The target was Stage V sporulation protein S, a bacterial protein.

Target sequence: MDLIKVSATSRTSAVAGAIAGIFRERQSVNVQAIGASAVNQAVKALALARNYLAEDGYDVVGIPEFVDVEIDGNIRTAIRITVVQR

Starting nanobody, numbered sequentially rather than by an antibody scheme: QVQLQESGGGLVQAGGSLRLSCAASGRTFSLTAMGWFRQAPGKEREFVAAVNFLTNNTYYADSVKGRFTISRDNAKNTVFLQMNSLKPEDTAVYYCAGLEDFDKGLLEENFDYWGKGTQVTVSS

Predicted complex (target, then binder):
Amino acid sequence: MDLIKVSATSRTSAVAGAIAGIFRERQSVNVQAIGASAVNQAVKALALARNYLAEDGYDVVGIPEFVDVEIDGNIRTAIRITVVQR
Amino acid sequence: QVQLQESGGGLVQAGGSLRLSCAASGRTFSLTAMGWFRQAPGKEREFVAAVNFLTNNTYYADSVKGRFTISRDNAKNTVFLQMNSLKPEDTAVYYCAGLEDFDKGLLEENFDYWGKGTQVTVSS
């Protein structure tokens, strides 16, 4: 499953476009963020992507989970949002 | 705002076992992880084990994998370190540590709260 990594400086419109693009092709995508600011951008981007995908006839939802990730030998907790059609 | 108290240290012969306890009190709901570090005389403090409260995953230093087990009593805000097959090189002061923000990771400098330590001595 494709994974979009979101940072605190990611633009919501760019991330939303990526979400929508991948979802149109594969009908699923994961969005991942670490930390409060990145999670905020990820959720805002999903809200925009939901509007884009509704125009295509999709009704998508995001399912958030905590996951551990290793970055440069450091284990950190991320939020991973699975985007699927309901 | 979180206080940590270790117990269970002592003297044990090589090959023996000990179980350390760390009781957390105060604003314990703010903790996202708890763990153990140890410091042998003349050495820097090193990571031993941790449990991530958000994922329930556990992590161990390579030197203790297979011998030590970290566990948690959710009802009592207590974390345990079961130490089996103890070796003289496990001799150290063991510190309980608490982490409010696992986003920052398990590095020593990210832990917000520390106990006063409990001595573990393993004789040959």

All structures and binding effects described here were inferred by computation, and none was observed experimentally.

Introducing Thr55Asn into CDR2 of the binder brought a predicted decline in binding. The mutation exchanged a small, branched hydroxyl side chain for an amide. Neither the starting design nor the variant could be placed on the target with confidence, so no contact could account for the difference. The starting design remained the current lead.

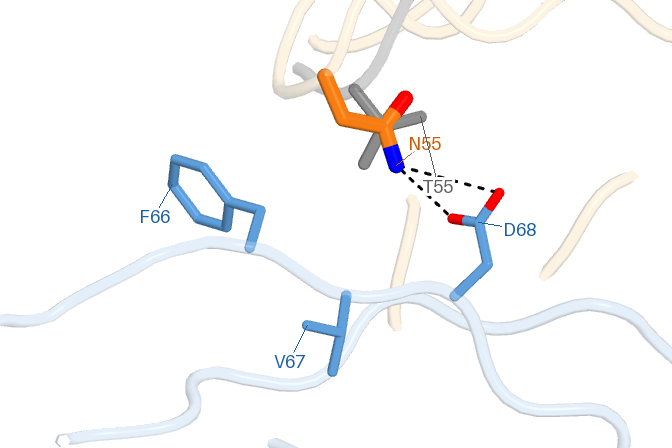
Thr55Asn near target Phe66, Val67 and Asp68, with the old side chain in gray, the new one in orange and target residues in blue. Dashes in these pictures mark polar contacts in a single prediction; the description keeps to bonds found in a majority of the models.

Thr55Asp+Gly105Lys left the nanobody a weaker predicted binder. The pair added a negative charge to CDR2 and a positive charge to CDR3. The binding geometry was again uncertain, and the loss could not be assigned to either mutation. Both were discarded.

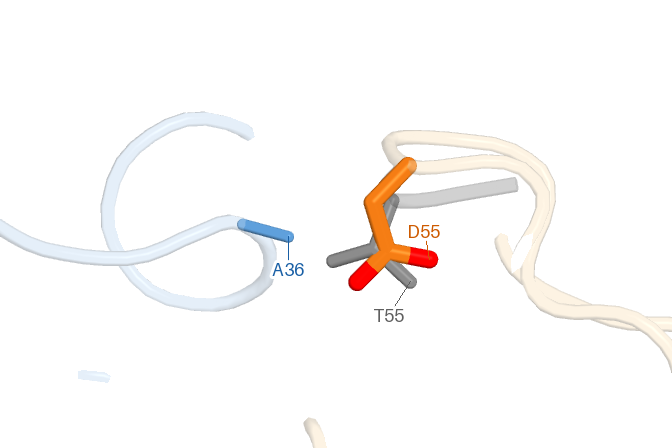
Thr55Asp with target Ala36, the old binder being superimposed on the new pose.

With Tyr59Phe, the binder was modelled to hold the target more tightly. Removing the hydroxyl from this CDR2 ring gave a complex with a credible orientation, in which Phe59 lay against Asp68 and Ile75, both in strands of the target. A purely nonpolar ring may have suited the isoleucine better, although there was no reliable tyrosine-containing structure for comparison. This variant became the current lead.

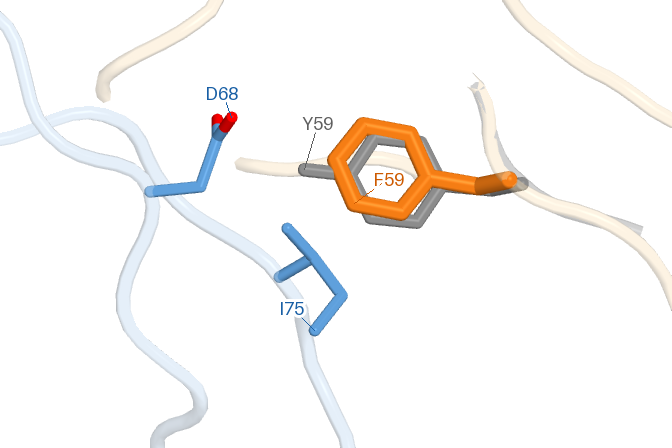
Tyr59Phe beside target Asp68 and Ile75.

The Lys104Asp mutant was expected to bind less avidly than the current lead. Lys104, in CDR3, had made a hydrogen bond through its backbone to target Asn74, whereas the variant had no well-defined placement. Aspartate has the same backbone groups, so the charge reversal may have acted indirectly, perhaps by unsettling an already acidic loop. Lysine was retained.

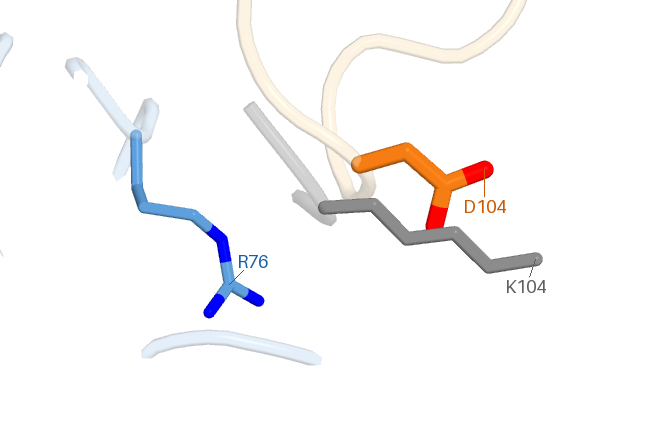
Lys104Asp near target Arg76.

Introducing Phe102Trp produced a computed improvement in binding. In CDR3, Phe102 had rested on target Ile75, Arg76 and Thr77. Trp102 instead reached Gly35 in a loop, Val39 in a helix, and Phe66, Thr77, Ala78 and Ile79 in the strands. The larger indole ring probably covered this mostly nonpolar surface more fully, enough to outweigh the loss of a backbone hydrogen bond from binder Leu106 to target Asn74. The mutation was carried forward.

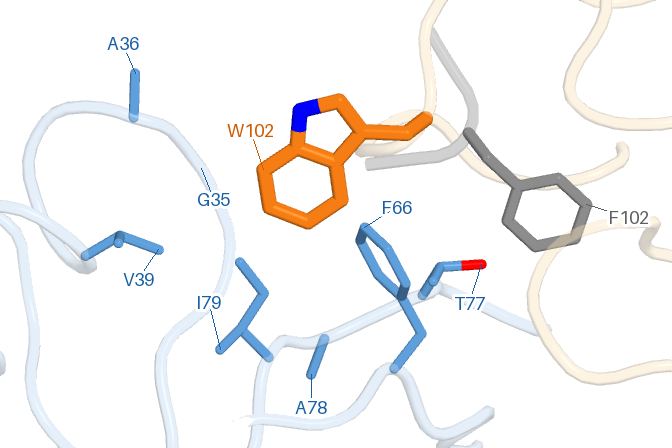
Phe102Trp among target Gly35, Ala36, Val39, Phe66, Thr77, Ala78 and Ile79.

Asn52Ser left the nanobody about as good a binder in the predictions. Asn52, in CDR2, had hydrogen-bonded to target Asp68 and Thr77, while the shorter serine only grazed Asp68. These bonds apparently contributed little net strength, as can happen when polar groups must give up water to pair with each other. The current lead kept its asparagine.

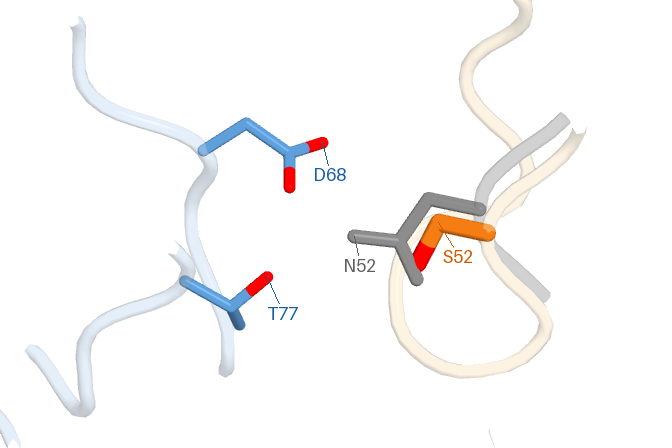
Asn52Ser beside target Asp68 and Thr77.

With Asn57Gln, the binder was predicted to hold the target more loosely. The amide of Asn57, also in CDR2, had formed a hydrogen bond with target Asp68. Glutamine offered the same group on a longer chain but hardly met that residue, suggesting that reach mattered here. Binder Trp102 gained a backbone hydrogen bond to target Thr77, yet this did not compensate, and the variant was set aside.

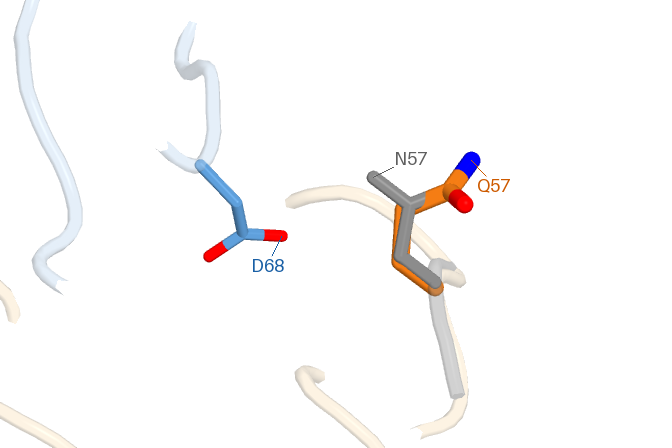
Asn57Gln beside target Asp68.

The Leu54Phe mutant was expected to bind less well than the current lead. Both side chains at this CDR2 position packed against target Phe66, so the contacts did not explain the decline. The rigid ring may simply have fitted less comfortably than the branched aliphatic chain. Leucine stayed in place.

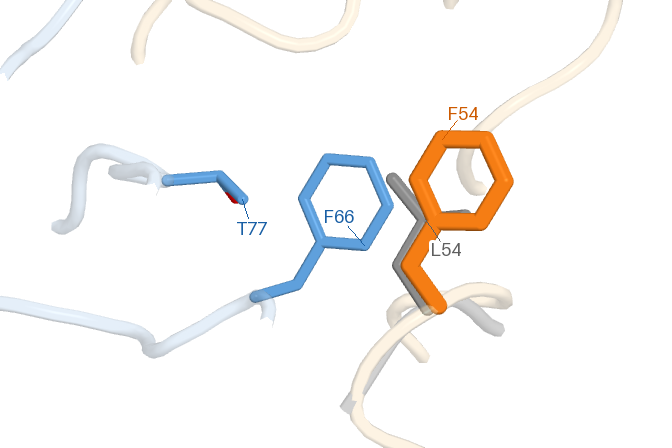
Leu54Phe near target Phe66 and Thr77.

Introducing Leu99Lys gave a predicted gain in binding. Neither residue, near the base of CDR3, made persistent contact with the target. Further along the loop, however, binder Asp103 acquired a hydrogen bond to the backbone of target Gly35. The benefit was therefore probably indirect, perhaps arising from a change in the shape or charge balance of CDR3. Lys99 joined Phe59 and Trp102 in the current lead.

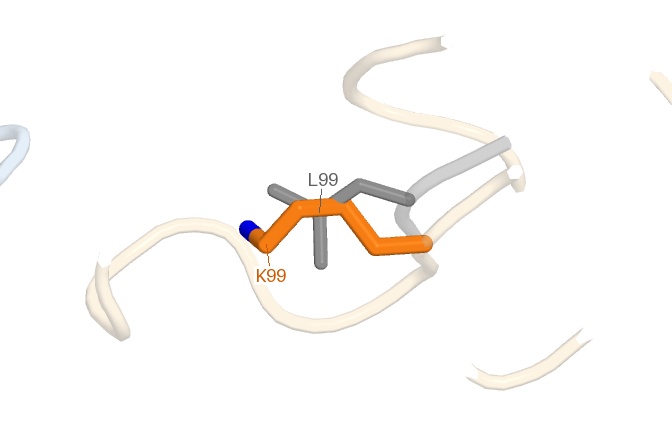
Leu99Lys, with no target residue close enough to be drawn.

Thr55Trp left the nanobody a much weaker predicted binder. In the current lead, Thr55 sat against the target strand at Phe66, Val67 and Asp68 and hydrogen-bonded to Asp68. With tryptophan, the complex could no longer be modelled reliably. The indole was probably too bulky for this position, but size alone would not explain the earlier decline with asparagine. Threonine's compact pairing of a methyl and a hydroxyl seemed particularly well suited, and it was kept.

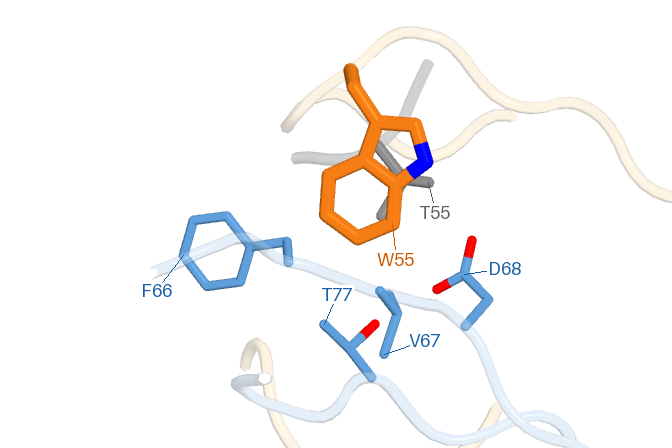
Thr55Trp near target Phe66, Val67, Asp68 and Thr77.

With the reversion Trp102Phe, the binder was computed to grip the target more loosely. Phenylalanine still packed on target Phe66 and Thr77, and its backbone hydrogen-bonded to Thr77, but it no longer reached Gly35, Val39, Ala78 or Ile79. This supported the inference that the size of the indole mattered beyond its being aromatic. Trp102 was retained.

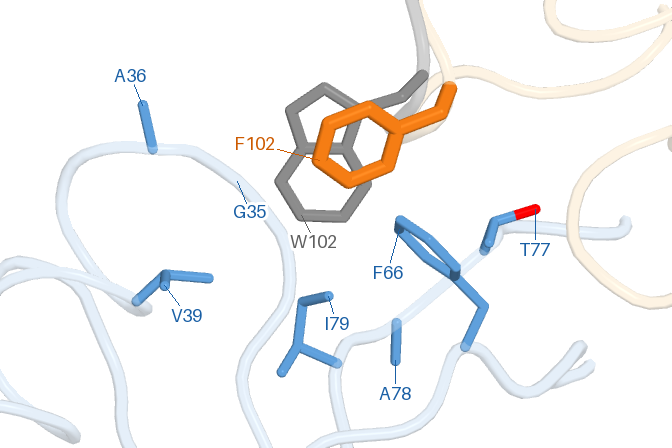
Trp102Phe among target Gly35, Ala36, Val39, Phe66, Thr77, Ala78 and Ile79.

The Asn52Thr+Asp103Thr mutant was expected to bind far less avidly than the current lead. Thr52 preserved the hydrogen bond to target Asp68 but not that to Thr77. Thr103 still lay against target Gly35 and kept its backbone hydrogen bond to Arg76, but lacked the bond that aspartate had made to the Gly35 backbone. Binder Trp102 also lost touch with target Val39. The earlier tolerance of serine at position 52 made the lost Thr77 bond an unlikely sole cause, but neither threonine was tested alone, and the decline could not be apportioned. Neither was adopted.

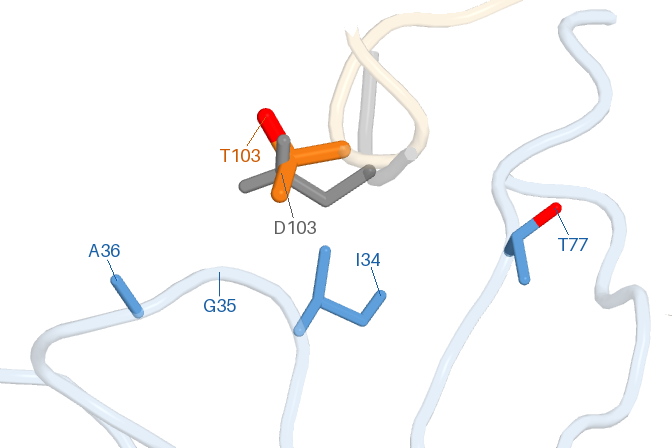
Asp103Thr near target Ile34, Gly35, Ala36 and Thr77.

Introducing Asp101Arg+Gly105Glu into CDR3 improved the modelled binding. Position 101 had no lasting contact with the target before or after. Gly105 had only brushed target Ile75 and Arg76, whereas Glu105 packed against Asn74 and Arg76. The new side chain supplied contact surface and placed a negative charge near an arginine, although no salt bridge was identified. An indirect contribution from Arg101 was equally possible, since the mutations were not separated. The hydrogen bond from binder Asp103 to the target Gly35 backbone disappeared, indicating that it was dispensable in this setting. Both mutations entered the current lead.

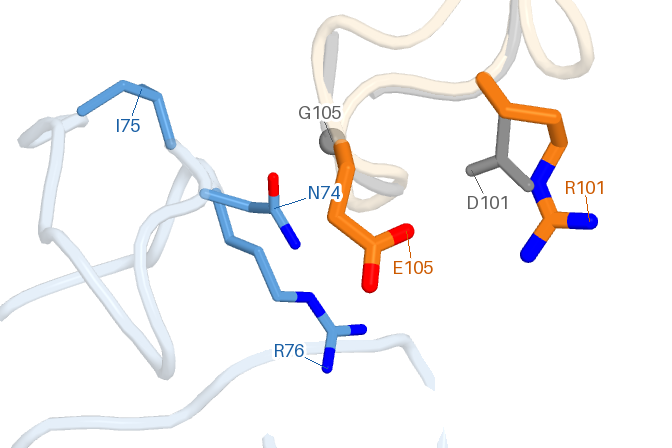
Gly105Glu and Asp101Arg, shown with target Asn74, Ile75 and Arg76.

Trp102Phe+Leu107Ile left the nanobody a poorer binder by prediction. Phe102 again kept its contacts with target Phe66 and Thr77 while giving up Gly35, Val39, Ala78 and Ile79. Nearby in CDR3, Leu107 had packed on target Asn74, which isoleucine scarcely reached. Because Trp102Phe had already been unfavorable alone, it may have accounted for the decline, leaving the effect of Leu107Ile uncertain. The current lead was unchanged.

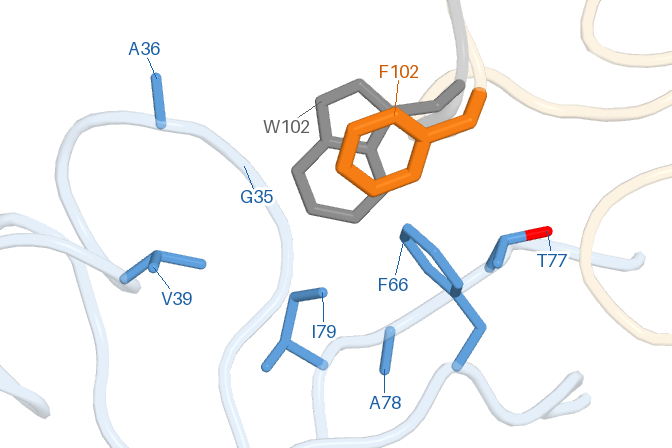
Trp102Phe shown with target Gly35, Ala36, Val39, Phe66, Thr77, Ala78 and Ile79.

With Phe59Arg, the binder was predicted to attach less tightly. Although arginine might in principle have paired with target Asp68, it made no stable contact, and the ring's packing on Asp68 and Ile75 was lost. Binder Leu106 also lost both its packing on target Ile75 and its backbone-to-backbone hydrogen bond with that residue. Phe59 thus appeared to help hold Ile75 against CDR3 as well as contacting it directly, and it was preserved.

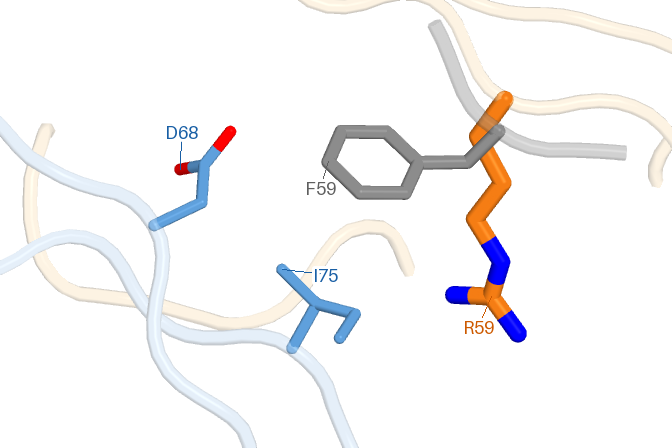
Phe59Arg beside target Asp68 and Ile75.

The Asn57Arg+Phe59Met mutant was expected to bind far more weakly than the current lead. Arg57 lay against target Asp68 and Ile75 but did not reproduce the asparagine's hydrogen bond to Asp68. Met59 retained contact with Ile75 alone, and binder Leu106 again lost its packing and backbone hydrogen bond to target Ile75. The separate effects were unknown, but the result agreed with the earlier preferences for a short amide at position 57 and a nonpolar ring at position 59. The pair was rejected.

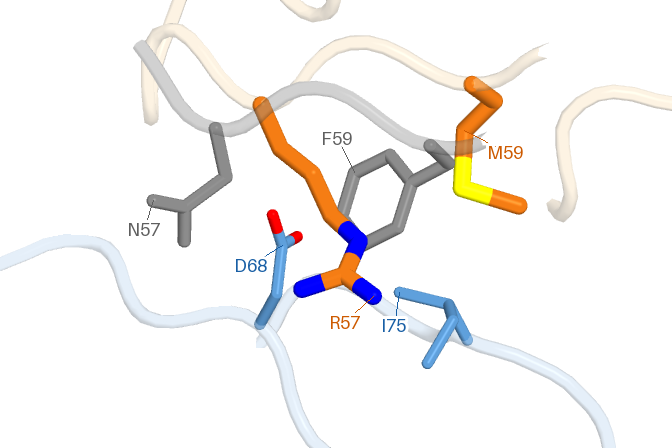
Asn57Arg and Phe59Met beside target Asp68 and Ile75.

The best design overall was Tyr59Phe+Leu99Lys+Asp101Arg+Phe102Trp+Gly105Glu. It was predicted to bind far better than the starting nanobody, and its interface was modelled with confidence.

Its sequence was: QVQLQESGGGLVQAGGSLRLSCAASGRTFSLTAMGWFRQAPGKEREFVAAVNFLTNNTFYADSVKGRFTISRDNAKNTVFLQMNSLKPEDTAVYYCAGKERWDKELLEENFDYWGKGTQVTVSS

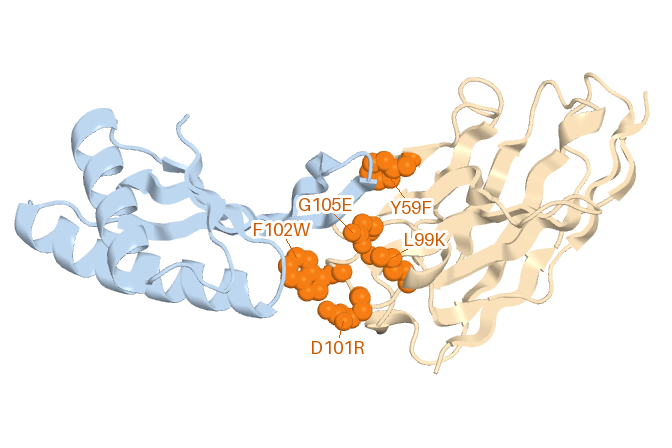
The whole final complex, with the target in pale blue, the binder in pale orange and the side chains that differ from the start as orange spheres.

Taken together, the predictions favored a binder that covered the target's nonpolar surface with CDR3 and met the strand from Phe66 to Asp68 with CDR2. In CDR3, position 102 called for the large ring of tryptophan, spanning target Gly35, Val39, Phe66 and Thr77 to Ile79. The backbones of binder Trp102, Asp103 and Leu106 bonded to target Thr77, Arg76 and Ile75, respectively, while binder Leu107 rested on Asn74. Lysine was preferred to leucine at binder position 99, despite making no steady contact, and Glu105, beside target Arg76, was favored in combination with Arg101.

In CDR2, the models favored aliphatic Leu54 against target Phe66, compact Thr55 and Asn57 hydrogen-bonding to target Asp68, and the nonpolar ring of Phe59 on target Ile75. Position 52 tolerated serine. The predictions argued against bulk at binder position 55, a longer side chain at 57, a ring at 54, a smaller ring at 102, aspartate at 104 and threonines at 52 and 103 together. Arginines placed near target Asp68 brought no predicted benefit, suggesting that fit mattered more there than complementary charge.